Side-chain changes in a minibinder against a DUF4440 domain protein

The starting design was a helical minibinder of 70 residues, with its second and fourth helices laid across the strands of the target, a DUF4440 domain-containing protein from Colwelliaceae.

Target sequence: MKIIKSILVMTLLLNISMSFNLHAHKNDKNEAKIETKNPVIETEAGKAITQFHQALKAGDKVTARALLADDVLIFEGGGVEKSADEYAQHHMLSDMKYLAEINTEVLDYQIKVFGDIAYAMSSSKSTGKYRGKDINSEGMETMVLQKIDGKWKIVHIHWSN

Starting design: SKVVKKVKKLLEKLLENGEVLVQGIEIISKEKDSKIRRELKKLIEEFKKKNPDNQNARFFKILEKVLKSQ

Here is the predicted structure of the unmutated complex.
């Protein structure tokens, strides 16, 4: 139960980069309010999100940690991490282990940028096998980002299902 | 004003539930009236002062940034 909840959230992160290219391409003509033709790739806040997900998928702790604000607040399944170091010690490692074996497809995505603040919301579907168990699950991710010292950092994550 | 009243209720919820932060960002980012924006600034500042140790206190700072970045 605990492993499934943590893994479900990390499953969301894997497919965001894959689906971003597909969804951004389809949205170029229809969503002028999304700030850019490819809002995740074309905004610096969206690039930070993509880099974070790619770092988790690659097992790159240093890059993933650097993209989190030191005092990031992460909500998942009634639990809370209150710092990037707290997430990085255990939860991040579990997420990286799971993402190495599971495929996730982003079903929906949006990002909005307001000066030095942005938020992104997405949903996804995760499939595959993990530790001999078939996985077929859905999840949602909300992120808030803040530009701190010229760099976009993630200040809040809510992972739910 | 309706917007100020709506944001006040949202700030009350934000003390207990961070999920409404995104709704607050959107409402505040859309408000262009300078008088209403000044009222929102006062309201957010009041909530910050009354709740300095709240676990979601950093979210009030985020909402202030949204007001400034317009």
């Amino acid at each position: 139960m605990k492993i499934i909840k943590s893994i479900l959230v990390m499953t969301l992160l894997l497919n965001i980069s894959m689906s971003f290219n597909l969804h951004a391409h389809k949205n170029d003509k229809n969503e002028a309010k999304i700030e850019t033709k490819n809002p995740v790739i074309e905004t610096e806040a969206g690039k930070a999100i993509t880099q974070f997900h790619q770092a988790l998928k690659a097992g790159d702790k240093v890059t993933a940690r650097a993209l989190l604000a030191d005092d990031v607040l992460i909500f998942e399944g009634g639990g809370v991490e209150k710092s990037a170091d707290e997430y990085a010690q255990h939860h991040m490692l579990s997420d990286m282990k799971y993402l190495a074996e599971i495929n996730t497809e982003v079903l929906d995505y949006q990002i909005k940028v307001f000066g030095d603040i942005a938020y992104a919301m997405s949903s996804s579907k995760s499939t595959g096998k993990y530790r001999g168990k078939d996985i077929n699950s859905e999840g949602m991710e909300t992120m808030v980002l803040q530009k701190i010292d010229g760099k976009w950092k993630i200040v809040h994550i809510h992972w739910s299902n | 004003s309706k917007v100020v009243k709506k944001v006040k209720k949202l700030l009350e919820k934000l003390l207990e539930n961070g999920e409404v932060l995104v709704q607050g960002i959107e409402i505040i980012s859309k408000e262009k009236d300078s008088k209403i924006r000044r009222e929102l600034k006062k309201l957010i500042e009041e909530f910050k002062k009354k709740n300095p140790d709240n676990q979601n206190a950093r979210f009030f700072k985020i909402l202030e940034k949204v007001l400034k970045s317009q």

All structures and binding outcomes here were computed, with no experimental measurement behind them. Residues belong to the binder unless marked as the target's.

On helix 2, V22, I25 and S29 covered target F114 and Y119, while E26 formed a salt bridge with target K112 and a hydrogen bond to target Y119. In the preceding loop, E19 rested on target H158. On helix 4, R58 met target D71, and F59 lay against target L73 and H156. Further along, I62, K65 and V66 gathered around target I117, and S69 hydrogen-bonded to the backbone of target F114. Each variant was made from the working design, the best up to that point, and its changes were kept only where stated.

1. N56→Y and I62→W put aromatic rings on helix 4, where N56 had grazed target L73 and F75 and I62 had rested on target I117 and V144. Compared with the working design, the variant was predicted to bind more weakly. No reliable pose emerged. Tryptophan may have been too bulky for the space isoleucine filled, although the tyrosine could also have been responsible.

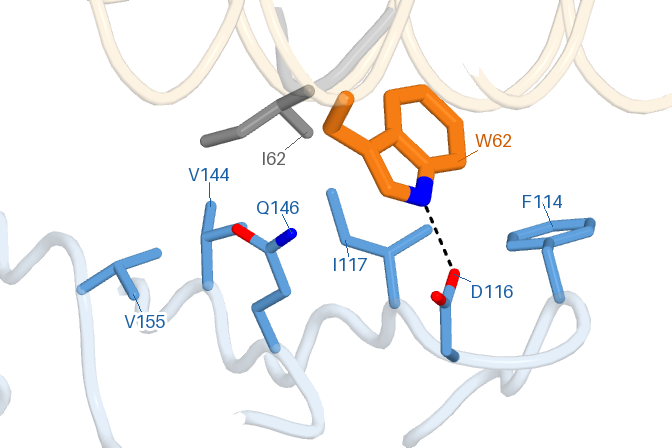
I62→W beside target F114, I117, V144 and Q146, with the old side chain gray, the new one orange and target residues blue. Dashes in these pictures mark polar contacts in a single prediction; the text goes by what most predictions agree on, which may be fewer bonds.

2. I25→Y on helix 2 was paired with I62→W. I25 had lain against target F114 and Y119, and I62 against target I117 and V144. Against the working design, the pair lost heavily on predicted binding. The binder could not be placed with confidence; two large rings replacing aliphatic side chains plausibly kept the helices from seating.

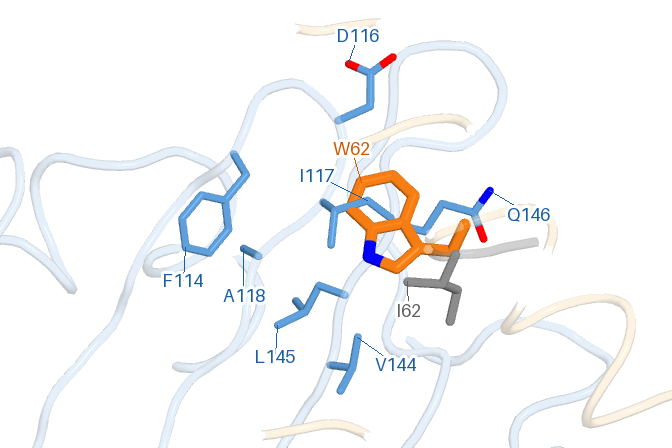
I62→W near target F114, I117 and V144, with the variant laid onto the earlier design's pose.

3. E19→T shortened the loop residue that touched target H158, and I62→F put a ring at the contact with target I117 and V144. With these changes introduced, binding was expected to weaken. The pose was again uncertain. Every variant with an aromatic residue at 62 had fared worse, suggesting limited room there, though each carried a second change.

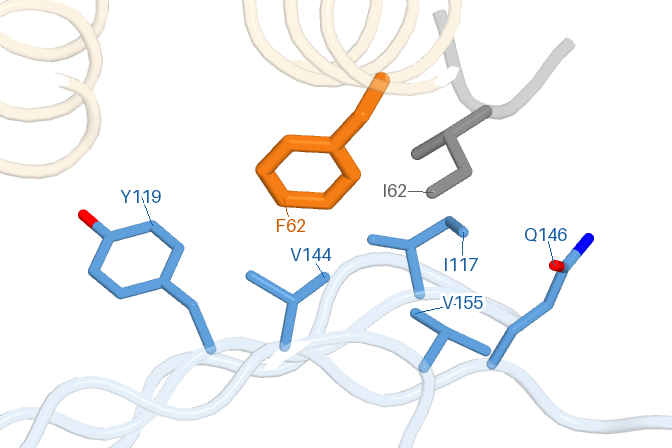
I62→F among target I117, Y119, V144, Q146 and V155.

4. K2→E reversed a charge on helix 1 that had no steady target contact, while I25→L moved the branch point of the side chain on target F114 and Y119. Once both were introduced, the modelled interaction weakened. With no dependable pose, contacts could not explain the result. Either the shape of residue 25 or the binder's charge may have mattered.

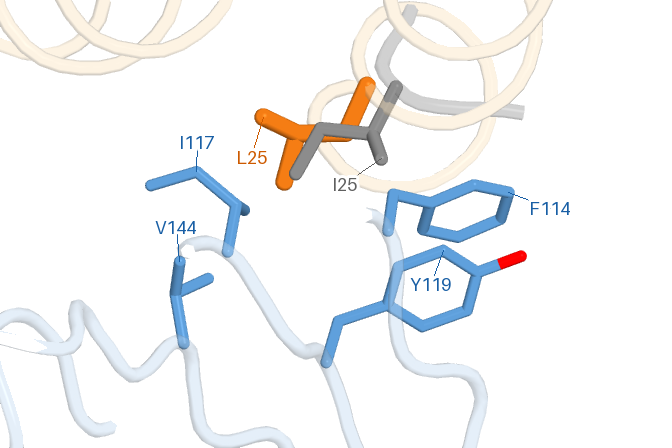
I25→L beside target F114, I117, Y119 and V144.

5. V22→I enlarged the helix 2 residue on target Y119, and R58→K altered the basic group that helix 4 presented to target D71. The variant seemed, in the prediction, to bind more strongly than the working design, and both changes were kept. I22 reached target T142 as well as Y119. K58 stayed against target D71 and hydrogen-bonded to the backbone of target D71 and K82, while I62 gained target V155. Both fuller packing and a well-placed amine could have helped.

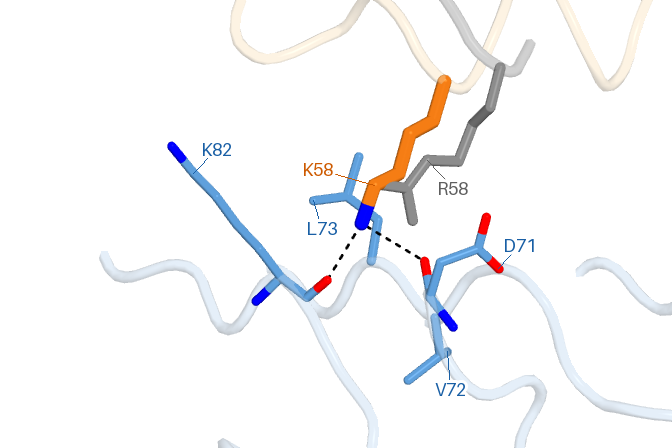
R58→K with target D71, V72, L73 and K82.

6. Q55→I replaced a loop residue that had only brushed target L73, F75 and V80. Alongside it, F59→Y added a hydroxyl to the helix 4 ring on target L73, F75 and H156. The predicted affinity exceeded that of the working design, and both were carried forward. I55 settled against target L73 and K82, and Y59 hydrogen-bonded to target H156 while still touching it and target L73. L21 gained target V144 and H156, although I62 left target V144. Covering the exposed leucine and pairing with the histidine were both plausible benefits, but they were not separated.

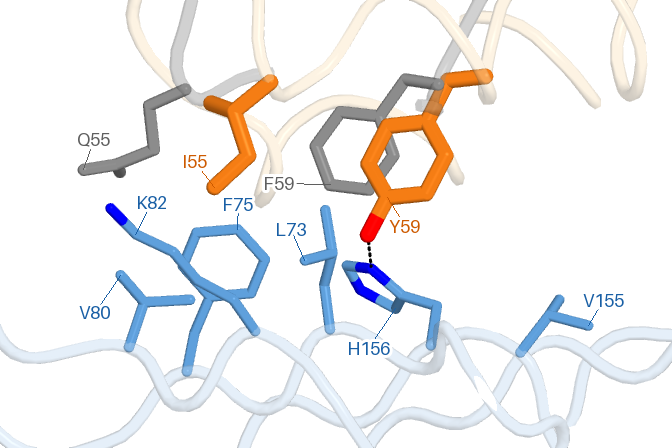
F59→Y and Q55→I with target L73, F75, V80, K82 and H156.

7. I22→R and S29→T changed helix 2, where I22 had touched target Y119 and T142 and S29 had touched target F114. Set against the working design, this variant was computed to bind more tightly, and it took over. R22 lay along target M121 and T142, and T29 remained on target F114. S69 gained packing against target F114 as I25 lost it, and E26 lost its salt bridge to target K112. Arginine's long stem may have helped by reaching the methionine, but this comparison alone could not assign credit.

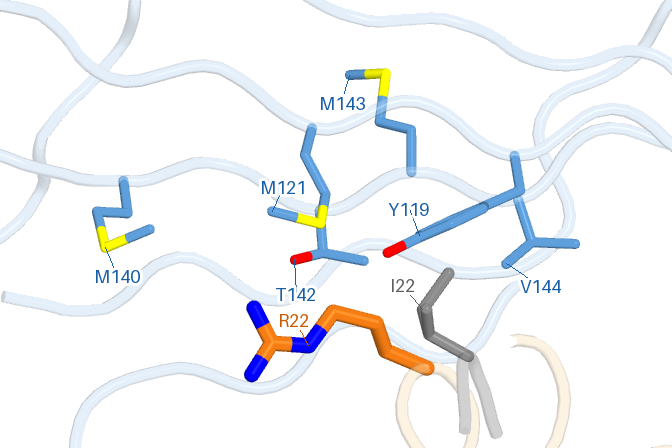
I22→R near target Y119, M121, T142 and V144.

8. N56→R and V66→L were made on helix 4. N56 had skimmed target L73 and F75, and V66 had sat on target F114 and I117. The pair was predicted to lose to the working design by a wide margin. R56 met target F75, and L66 kept only target I117. Despite gains at I25 and I62, E19 lost target F75, R22 lost target T142 and K65 lost target I117. The larger side chains may have disturbed the seating of both helices.

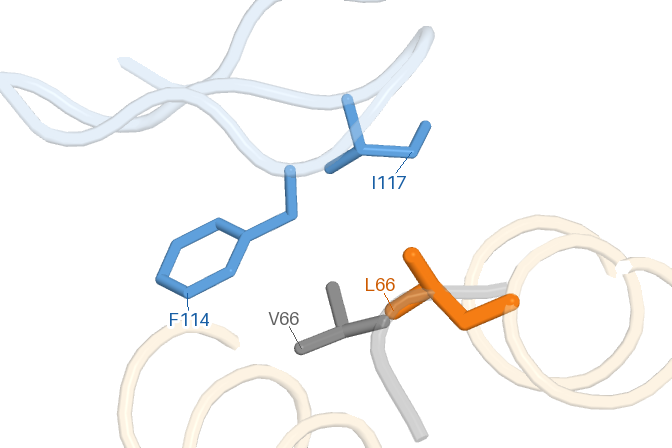
V66→L beside target F114 and I117.

9. E19→D shortened the loop acid on target F75 and H158, and T29→S removed a methyl group beside target F114. With both in place, binding was expected to stay about the same, and the working design stood. D19 and S29 kept the same partners, and I25 regained target F114. Either both changes were neutral or their effects cancelled.

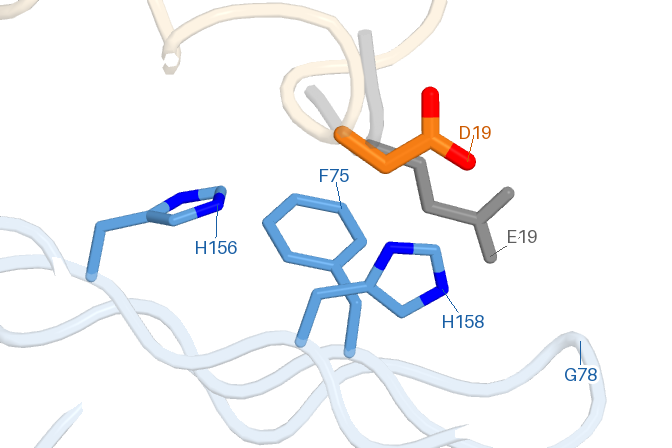
E19→D with target F75, G78, H156 and H158.

10. T29→S was made alone, at the helix 2 contact with target F114. Once it was introduced, the modelled interaction strengthened, and the change was kept. S29 still touched target F114, and I25 returned to that ring, suggesting that threonine's methyl had been in the way. By inference, E19→D had offset this gain in variant 9, and I22→R had supplied the improvement in variant 7.

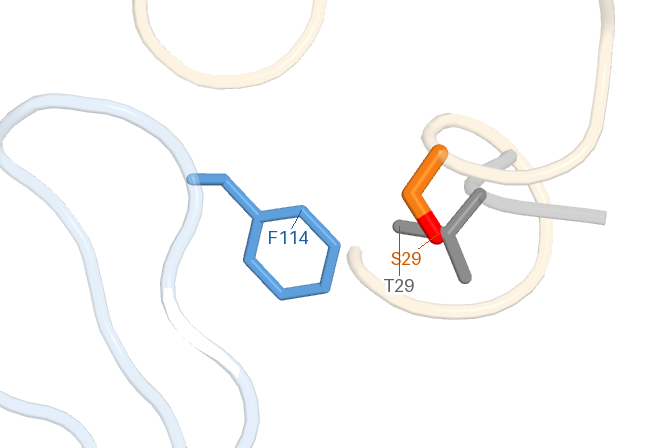
T29→S beside target F114.

11. G18→P stiffened a loop position in slight contact with target F75 and H156, while R22→V shortened the side chain spanning target Y119, M121 and T142. The variant appeared, as modelled, to bind far less strongly than the working design. P18 met target F75, which E19 lost, and V22 reached only target Y119. E26 recovered its polar bonds to target K112 and Y119, evidently without compensating. Lost reach at 22, a strained loop or both could account for the decline.

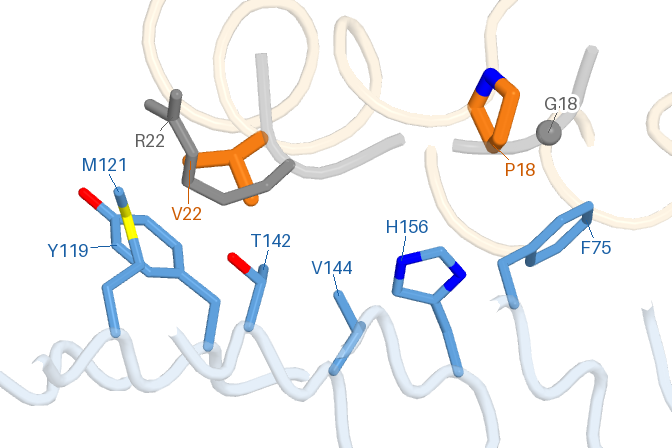
R22→V and G18→P with target F75, Y119, M121, T142 and H156.

12. R22→Q and I55→T put shorter, neutral polar side chains where R22 had covered target Y119, M121 and T142 and I55 had covered target L73 and K82. The predicted affinity trailed far behind that of the working design. No trustworthy pose was found, but both changes probably reduced cover over nonpolar parts of the target.

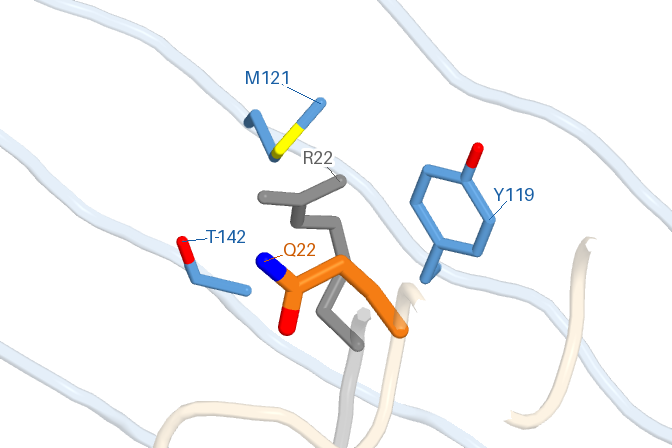
R22→Q near target Y119, M121 and T142.

13. K58→R was made alone on helix 4. K58 had held target D71 through a salt bridge and a backbone hydrogen bond while leaning on target L73. Relative to the working design, the variant was predicted to bind more weakly. R58 kept the salt bridge, touched target V155 and hydrogen-bonded to target Q146, but gave up the backbone bond and target L73. Lysine's compact amine apparently suited the site better than the broad guanidinium, so charge alone seemed insufficient.

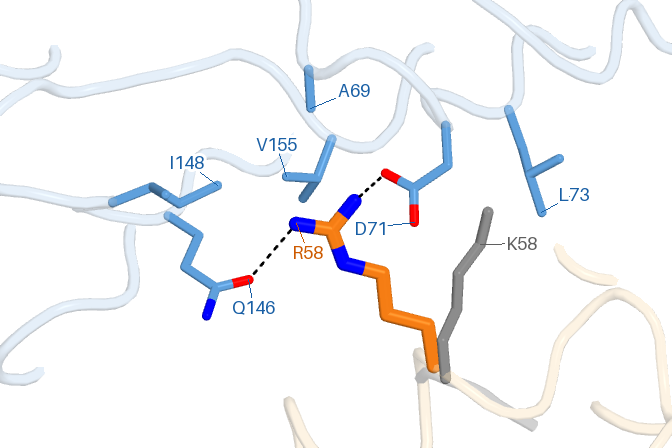
K58→R with target D71, L73, Q146 and V155.

14. G18→N and I55→Q placed amides in two loops. G18 had lain at the fringe of target F75 and H156, and I55 had rested on target L73 and K82. Against the working design, the pair lost badly on computed binding. The pose was too uncertain to interpret. As in variant 12, a polar residue at 55 may have covered target L73 poorly, though losing the flexible glycine was another possible cause.

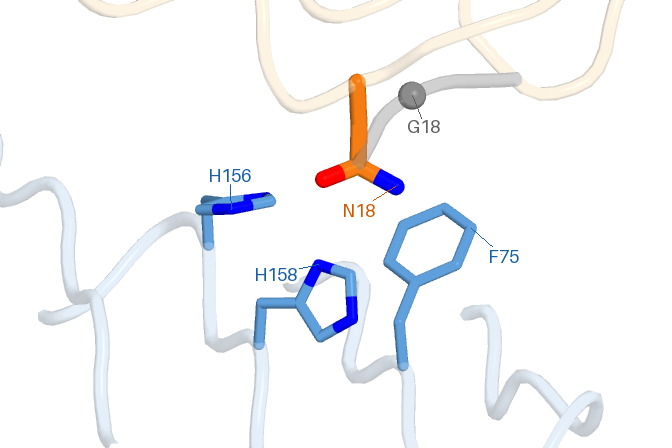
G18→N near target F75, H156 and H158.

15. E19→F and S29→I added hydrophobic bulk where E19 had met target F75 and H158 and S29 had met target F114. With these introduced, binding was expected to weaken greatly. The binder found no convincing placement. Crowding by the branched isoleucine would agree with the result for threonine at 29, but the ring at 19 may also have contributed.

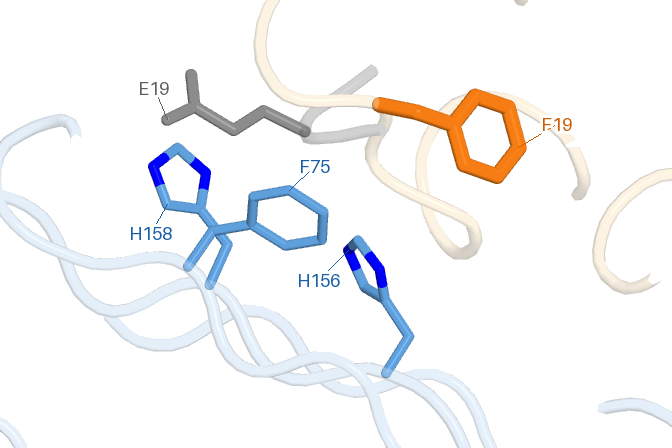
E19→F near target F75, H156 and H158, with the variant laid onto the earlier design's pose.

16. R22→W on helix 2 was combined with V66→L on helix 4. R22 had spanned target Y119, M121 and T142, and V66 had bridged target F114 and I117. Once both were made, the modelled interaction weakened sharply. W22 kept target Y119 and M121 but missed target T142, L66 missed target F114, and E19 lost target F75. A rigid ring may have followed this surface less well than arginine, although V66→L, shared with variant 8, was also suspect.

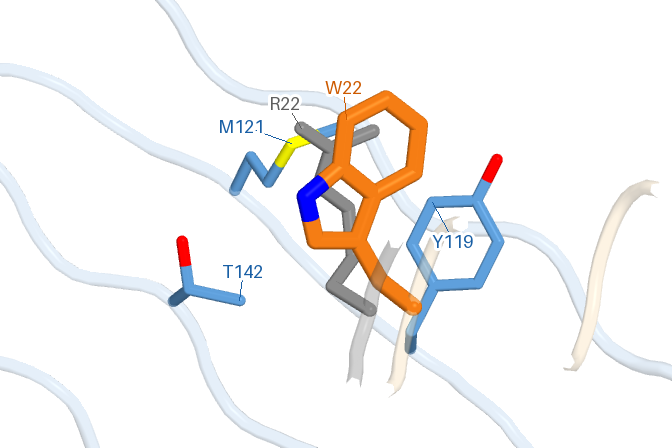
R22→W beside target Y119, M121 and T142.

17. K58→M exchanged the lysine that bonded to target D71 and touched target L73 for an uncharged side chain of similar shape. The predicted affinity fell far short of that of the working design. M58 lay on target L73, F75 and K82, and the binder shifted, taking E19 off target F75 and H158 and L21 off target V144. New contacts at E26 and I55 did not make up the loss. The bonds to target D71 had probably helped hold the binder in register.

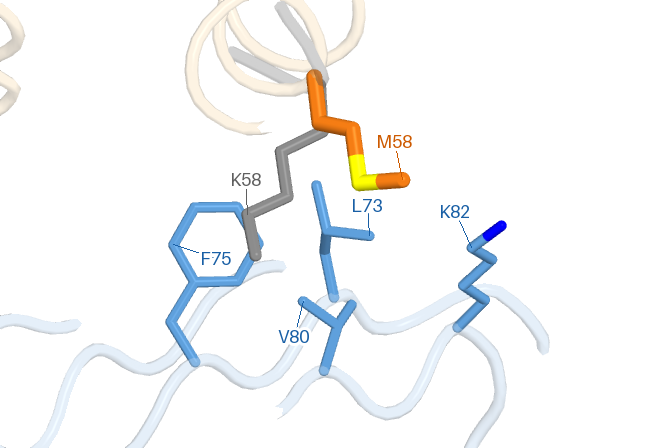
K58→M with target L73, F75, V80 and K82, with the old binder laid onto the new pose.

The best design overall was variant 10, which carried V22→R, Q55→I, R58→K and F59→Y relative to the start. It was predicted to bind far better than the starting design, and its interface was modelled with confidence.

Final design: SKVVKKVKKLLEKLLENGEVLRQGIEIISKEKDSKIRRELKKLIEEFKKKNPDNINAKYFKILEKVLKSQ

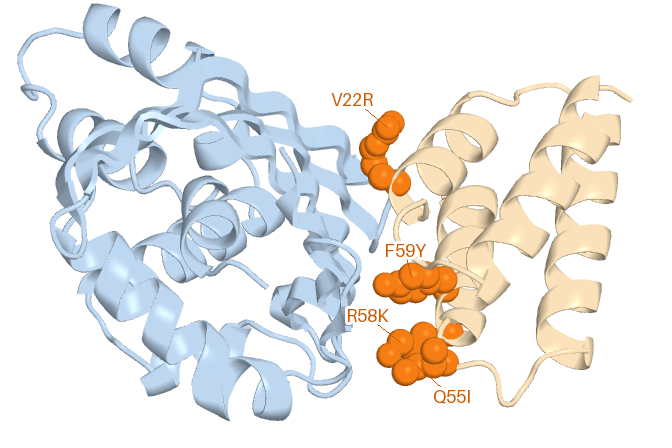
The whole final complex, with the target pale blue, the binder pale orange and side chains that differ from the start as orange spheres.

For this target, the predictions favored closely fitted cover of the largely nonpolar strands, secured by a few polar bonds. The clearest preference was for lysine at 58, bonded to the side chain and backbone of target D71; arginine did worse and methionine far worse. Nearby, they favored a hydrophobic I55 on target L73 together with Y59 hydrogen-bonded to target H156, a benefit seen only as a pair. On helix 2, they favored a long, flexible arginine at 22 across target Y119, M121 and T142, and a small serine at 29 that left room for I25 on target F114. E19 on target F75 and H158, L21 on target V144 and H156, and the aliphatic I62 and V66 around target I117 carried much of the remaining interface.

The predictions disfavored threonine at 29 and, by inference, aspartate at 19. Other changes to avoid, on the weaker evidence of paired changes, were aromatic rings at 19, 22, 25 or 62, shorter side chains at 22, leucine at 25 or 66, isoleucine at 29, polar residues at 55, large residues at 56 and replacement of G18. Added bulk or hydrophobicity was no dependable route to tighter predicted binding.